The target was an RNA polymerase sigma-70 region 2 domain-containing protein from the Terrabacteria group.

Target sequence: MTHVDNTDLDSLAAQARAFGPLSAAEVEALLTRVRARDDPASHRLVEHHLDAVFDVALAHRDQGIDVGDLYQEGTLAALVAISEYANRGGAAAGLRGFVSRVVSAHLEDAIQAEVIERETEAAFVRDTERYEAVEVQMRHELGRSPTPLELAAVLEWPQERVEVIGEILAEARGMHDSEILTYLDDA

Starting minibinder sequence: MLTIDDFTDRFREVFPDSDDSEIISEIVEKLGSSVIRLLDKGKLDSDDLVDILEDFAADNPPLDPDDIRKAIKVLRILIIAIKVDDDDDDD

Predicted complex (target, then binder):
């Protein structure tokens, strides 16, 4: 995973397509072995479905997760899908479609989670900056530090968010260590 | 209806032979019991799953966070795979 250019995608594509199609009889035999907990059979079915995994991963490119990472996630999803499909007694003809549907759903969930995480991080940075700007201005206007309730009113935030952001900023400024020592003295 | 043993067996098929598989199998056994309770209530949802995982992590602090993340990921994929069957009328 050291490459990030078109050569990396070409290598992944070649790897994913290295295994030829299995006959329906071969798939049935392998599914029977998966039901008997034969790990080599599971891995062999995954290998012969990596092309489907890669195609689904490629279809989800440019949405916040690299195709290589999507392919790795999809490979895990394929392994779980094959196990479930074998256990439910699925027929060979339906396996590829089932794998593709499970992989696609998992990758969509992974992409949605990544988007939410990035939005949460950006919102946190924006909230921290806004909190500090408002606190400084209110301190200047009031001649004292504003209360969390006063901050919440100006920021138009729930008081809980003000308290969380305030604690994080106090810890970053080092005031938290002084308050911990006072607490440990607990008078 | 999916049982704790069904979850454990399917999970162990994915992770059969590593030290990680033993830790992950223990996680799945405890989570499988909680998942069965939620299925008895009629529906598993993501908030219930998060609550179960948070309780499990609080009760088992020595577990490697990477092993917990792997177990959570496998469980989410398994729930997806089970739902595909339910939505397709098992045809």
């Amino acid at each position: 995973m050291t490459h990030v250019d078109n050569t990396d995608l070409d290598s992944l594509a070649a790897q994913a397509r290295a295994f030829g199609p299995l006959s329906a009889a071969e798939v049935e035999a392998l599914l029977t072995r998966v039901r008997a907990r034969d790990d080599p059979a599971s891995h062999r079915l995954v290998e012969h479905h990596l092309d489907a995994v890669f195609d689904v991963a490629l279809a989800h490119r440019d949405q916040g997760i690299d195709v290589g990472d999507l392919y790795q996630e999809g490979t895990l999803a394929a392994l779980v899908a094959i196990s479930e499909y074998a256990n439910r007694g699925g027929a060979a003809a339906g396996l590829r479609g089932f794998v593709s549907r499970v992989v696609s759903a998992h990758l969509e969930d992974a992409i949605q989670a990544e988007v939410i995480e990035r939005e949460t991080e950006a919102a946190f940075v924006r909230d921290t900056e806004r909190y500090e700007a408002v606190e400084v201005q209110m301190r200047h206007e009031l001649g004292r530090s504003p209360t969390p309730l006063e901050l919440a009113a100006v920021l138009e935030w729930p008081q809980e968010r003000v308290e969380v952001i305030g604690e994080i900023l106090a810890e970053a400024r080092g005031m938290h260590d002084s308050e911990i020592l006072t607490y440990l003295d607990d008078a | 209806m999916l049982t704790i043993d069904d979850f454990t067996d399917r999970f162990r098929e994915v992770f059969p032979d590593s030290d990680d598989s033993e830790i992950i199998s223990e996680i799945v056994e405890k989570l499988g019991s909680s998942v069965i309770r939620l299925l008895d209530k009629g529906k598993l949802d993501s908030d219930d799953l998060v609550d179960i995982l948070e309780d499990f992590a609080a009760d088992n602090p020595p577990l490697d966070p990477d092993d917990i993340r792997k177990a959570i990921k496998v469980l989410r994929i398994l729930i997806i795979a089970i739902k595909v069957d339910d939505d397709d009328d098992d045809d």

All structures and changes in binding described here were predicted by a computational model, not measured.

The first design made the swap A81Q in the binder's helix 4, where A81 sat against target E84 and V102 and formed a backbone hydrogen bond to R88. It underperformed the starting binder in silico and was dropped. The model could not place it reliably on the target, perhaps because glutamine needed more room than this site offered.

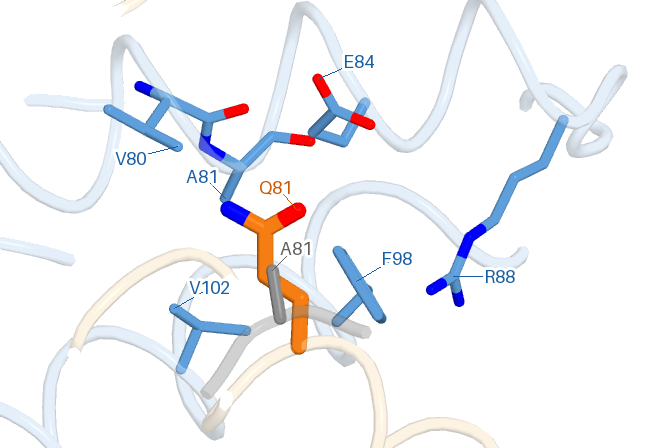
Binder swap A81Q, with the old side chain gray, the new one orange and target residues, including E84, R88 and V102, blue. These views use one predicted model apiece and draw its polar contacts as dashes; a bond that most other predictions lack is treated as absent in the text.

E13M, in helix 1, was paired with I77A, in helix 4. E13 had only grazed target V34, R37, D39 and S83, while I77 lay against target L76, A77, V80 and H106. Predicted affinity was about the same, so the starting binder remained the current lead. M13 settled on target L79 and S83, and the alanine kept the isoleucine's partners except L76. Gains and losses may have offset each other.

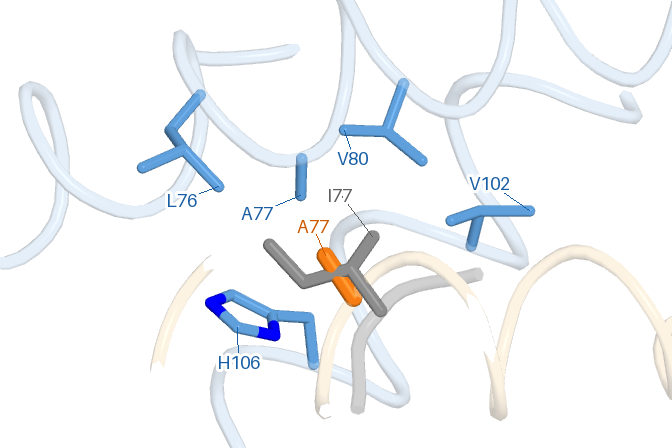
Binder swap I77A beside target L76, A77, V80 and H106.

The next design combined D9H and P62G. D9, in helix 1, had formed a salt bridge with target R37, and P62 lay in a loop without lasting target contact. The pair outperformed the starting binder in silico and became the current lead. H9 still leaned on target R37 and added a hydrogen bond to D39, while binder E13 bonded to target S42 and binder F15 reached target L76. Histidine may suit a spot near acidic D39, or glycine may have eased the loop, but neither swap was tested alone.

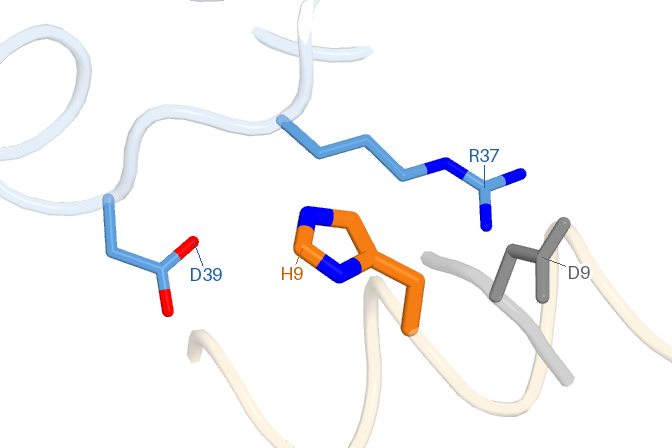
Binder swap D9H near target R37 and D39, with the old binder overlaid on the new pose.

I77A was then made alone, shortening a side chain that touched target A77, V80 and H106. The design was level with the current lead in silico and was not kept. Alanine retained only V80, while binder R76 and I80 picked up target D109. The bulk of isoleucine appeared dispensable here.

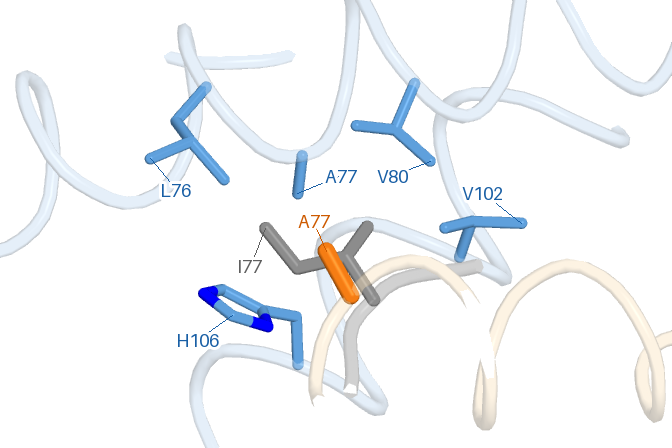
Binder swap I77A among target A77, V80, V102 and H106.

H9D and E13I both altered helix 1. H9 had contacted target R37 and D39. E13 had bonded to target S42 and rested on L79, close to the like charge of D39. Predicted affinity hardly moved, and the current lead stayed. D9 regained its salt bridge to target R37 as binder D6 lost its own, and I13 only skimmed the surface. Relief of charge repulsion may have balanced the lost hydrogen bonds.

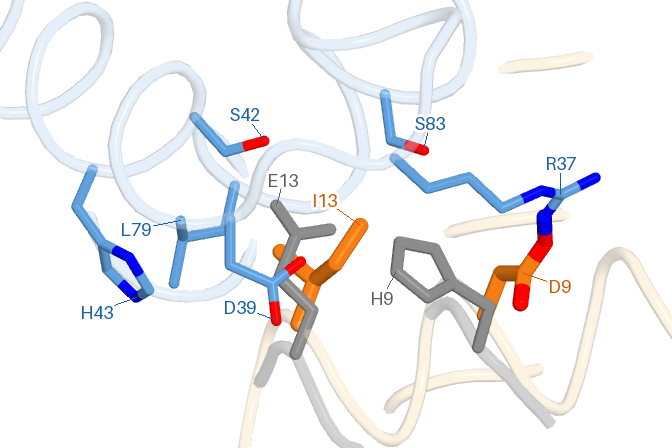
Binder swaps E13I and H9D with target R37, D39, S42 and L79.

E13Q came with A81R, changing the glutamate by target D39, S42 and L79 and the alanine by target E84, R88 and V102. Predicted affinity was far lower, and both swaps were discarded. No reliable bound arrangement emerged. Given A81Q, crowding by arginine was a plausible cause, possibly worsened by the positive charge of target R88, though E13Q could have contributed.

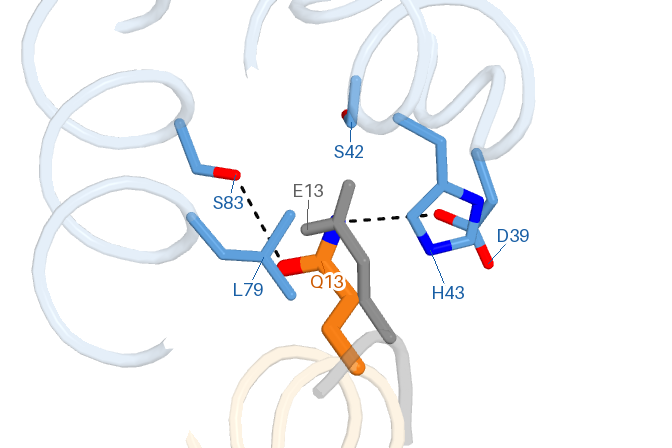
Binder swap E13Q near target D39, S42, H43, L79 and S83.

Another design joined A81M to D86N in helix 4. A81 had nestled against target E84 and V102, and D86 against target Y85 and R88. It underperformed the current lead in silico and was set aside. M81 spread across target V80, A81, E84, F98 and V102, but N86 made no stable contact, and binder I82 lost its backbone hydrogen bond to target R88. The larger residue may have displaced its neighbours, or the loss of an acid near R88 may have mattered.

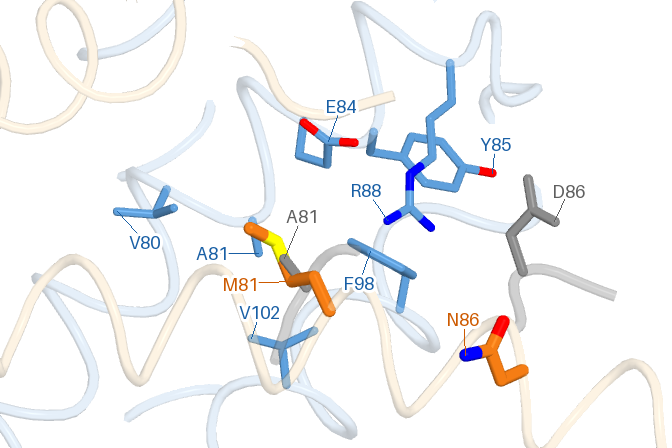
Binder swaps A81M and D86N with target E84, Y85, R88, F98 and V102.

K41Q and D88E followed. K41, in helix 2, had no persistent target partner, and D88, in helix 4, only brushed target R101. The design roughly matched the current lead in silico and was not adopted. Neither new residue held a target contact, which probably explained the indifference.

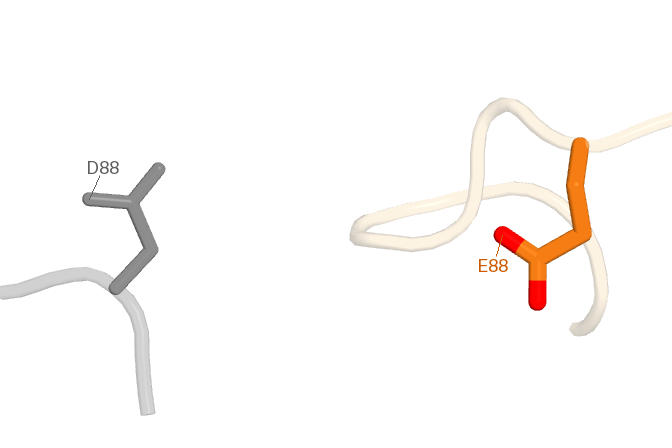
Binder swap D88E, with the old binder overlaid on the new pose and no target residue near enough to draw.

L78V was tried with D88K, where L78 had rested on target V80 and D88 lay at the edge of target R101. There was no clear change in predicted affinity, and the current lead stood. V78 still met V80, and K88 scarcely reached R101. A shorter hydrophobic side chain seemed sufficient at binder position 78, and the charge reversal was perhaps too peripheral to matter.

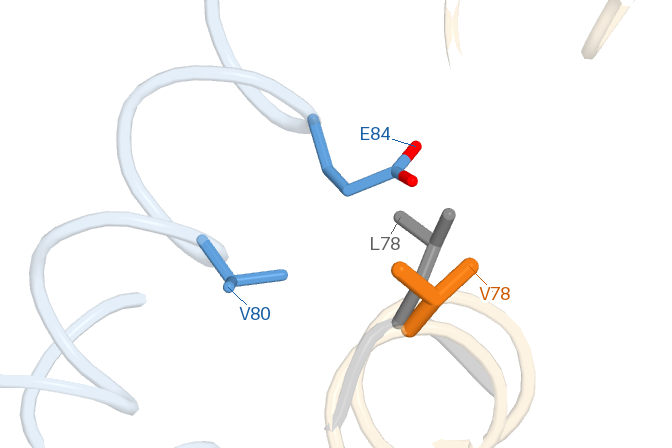
Binder swap L78V next to target V80 and E84.

In helix 1, D6Q and R10H replaced charged residues. D6 had formed a salt bridge with target R37, while R10 had bridged to target E84 and hydrogen-bonded to S83. Predicted affinity held about steady, and neither swap was retained. Q6 made only glancing contact with target R37 and N87, and H10 lay against target V80 and S83. The salt bridges may have been worth little, as is common where water competes for charged groups.

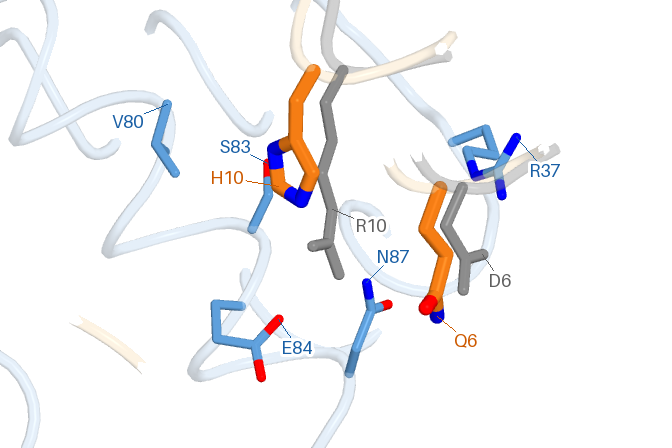
Binder swaps R10H and D6Q with target R37, V80, S83, E84 and N87.

I77N put an amide where isoleucine had met target A77, V80 and H106. This design underperformed the current lead by a wide margin in silico and was rejected. N77 kept those partners and even hydrogen-bonded to H106, but binder F15 lost target L76 and binder I80 lost target V102. Since alanine had been tolerated, the likely problem was polarity: the new bond may not have repaid the cost of stripping water from an amide on a largely nonpolar patch.

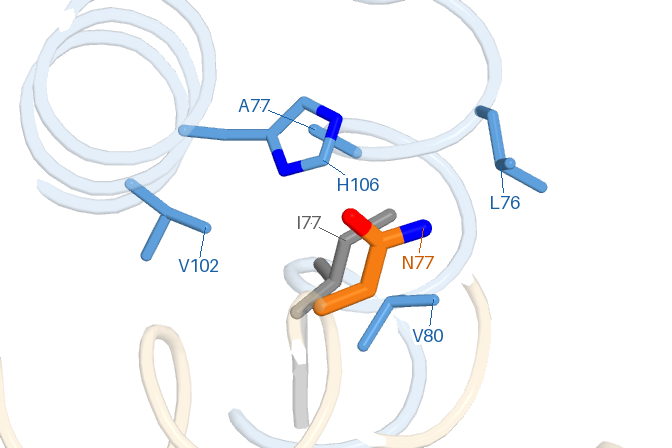
Binder swap I77N facing target L76, A77, V80 and H106.

The same substitution was made a helical turn along, as I80N, where I80 had covered target V102, A105 and H106. Predicted affinity was essentially unchanged, leaving the current lead in place. N80 kept A105 and hydrogen-bonded to target D109, while binder D85 formed a salt bridge with target R88. These polar contacts may have compensated for the lost packing.

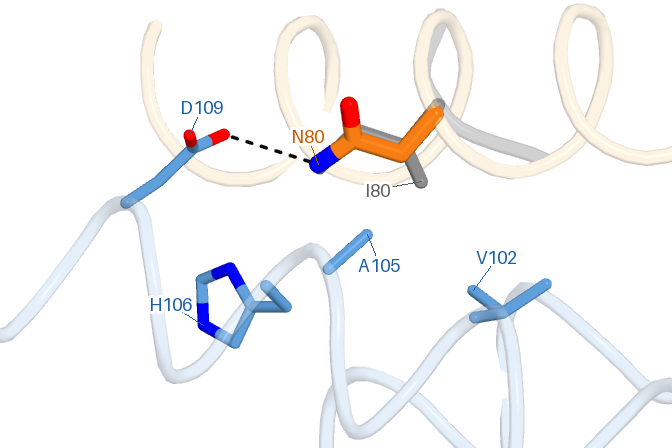
Binder swap I80N beside target V102, A105, H106 and D109.

E13A and I77W were made together. E13 had engaged target S42 and L79, and I77 had engaged target A77, V80 and H106. Predicted affinity fell far below that of the current lead, and the design was abandoned. The model found no dependable pose from which to read contacts. Tryptophan may have been too large for the site, although its effect could not be separated from that of E13A.

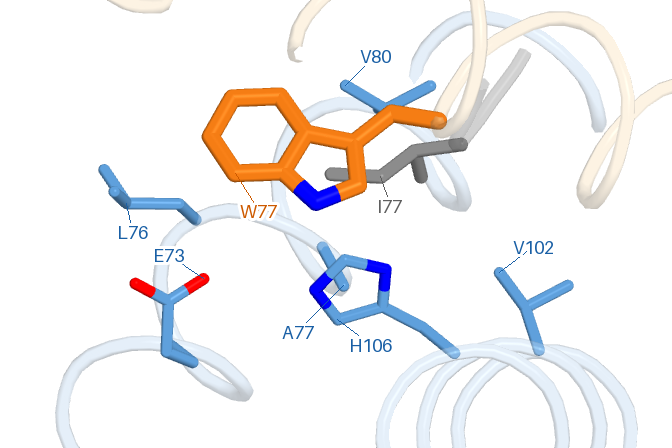
Binder swap I77W among target E73, L76, A77, V80 and H106.

R10L, made alone, replaced the arginine that had bonded to target S83 and paired with E84. Predicted affinity was higher, and this design became the current lead. L10 lay against target V80, with no contacts gained or lost elsewhere. Covering that valine with a fully nonpolar side chain was probably worth more than the arginine's polar bonds. Histidine had also reached V80 without a gain, but it is more polar and had come with D6Q.

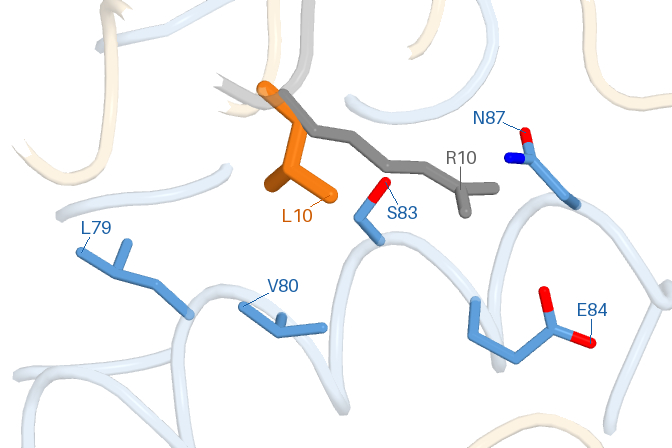
Binder swap R10L near target L79, V80, S83 and E84.

On that background, I77A was combined with D85G. I77 had still touched target A77, V80 and H106, and D85, further along helix 4, had made a backbone hydrogen bond to target R101. The design outperformed the current lead in silico and replaced it. Alanine kept the same partners, and G85 made a backbone hydrogen bond to target R88, which binder A81 and I82 no longer did. Binder D88 and D89 gained salt bridges to target R101 and R88, respectively, and binder V74 took over from F15 on target L76. Because I77A had been neutral earlier, glycine may have helped by letting the acidic tail shift toward the arginines, but D85G was never tested alone.

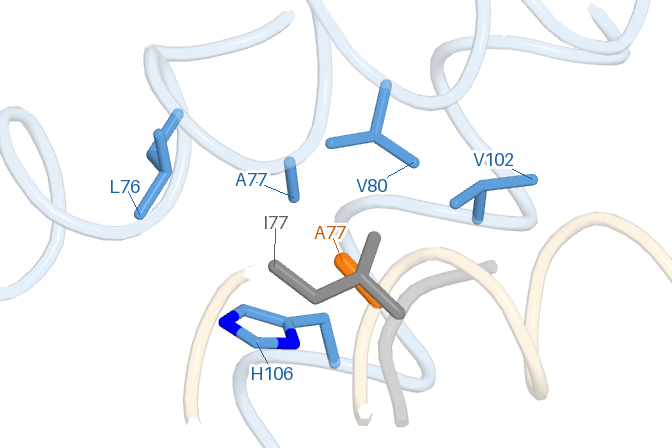
Binder swap I77A with target L76, A77, V80, V102 and H106.

F15V was paired with V74L. F15 sat in a loop, by now without stable target contact, and V74, in helix 4, rested on target L76. Predicted affinity was much lower, so the current lead was kept. V15 stayed off the target, and L74 only grazed target L76 and V80. Binder L10 moved from target V80 to S83, binder E13 lost its bond to target S42, and binder A77 parted from target A77. The longer leucine may have shifted the helices, or F15 may have supported the binder's own fold.

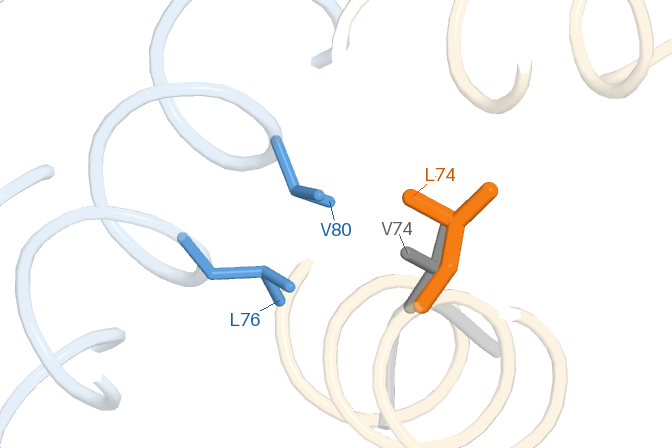
Binder swap V74L beside target L76 and V80.

The best design overall carried D9H, R10L, P62G, I77A and D85G. Its predicted affinity was far higher than the starting binder's, and its interface was modelled with confidence.

Final sequence: MLTIDDFTHLFREVFPDSDDSEIISEIVEKLGSSVIRLLDKGKLDSDDLVDILEDFAADNPGLDPDDIRKAIKVLRALIIAIKVGDDDDDD

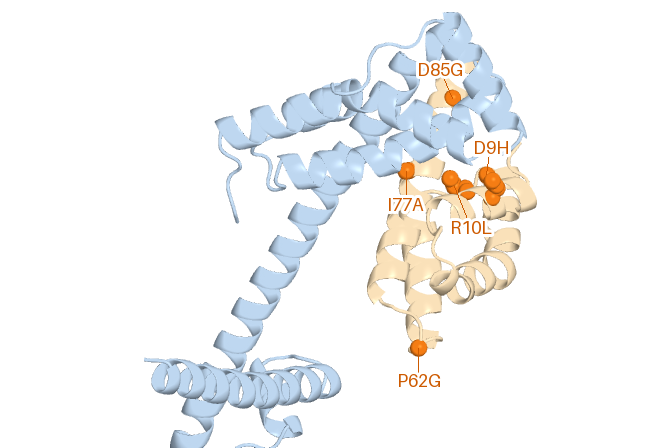
The whole final complex, with the target pale blue, the binder pale orange and side chains that differ from the start as orange spheres.

The predictions favored a binder whose helices 1 and 4 covered target L76, V80, F98 and V102 with small or medium nonpolar side chains. Binder L10 and L78 met V80, binder V14 and V74 met L76, and binder A81 and V84 met F98 and V102. Binder position 77 accepted alanine or isoleucine, position 81 did best as alanine, and position 80 tolerated asparagine near target D109.

Around this core, the favored design placed binder D6, H9 and E13 by target R37, D39 and S42, and followed G85 with aspartates that paired with target R88 and R101, though several salt bridges elsewhere had seemed expendable. The predictions argued against asparagine at binder position 77 and glutamine at 81. Less certainly, because the swaps came in pairs, they also disfavored tryptophan at 77, methionine or arginine at 81, and F15V together with V74L.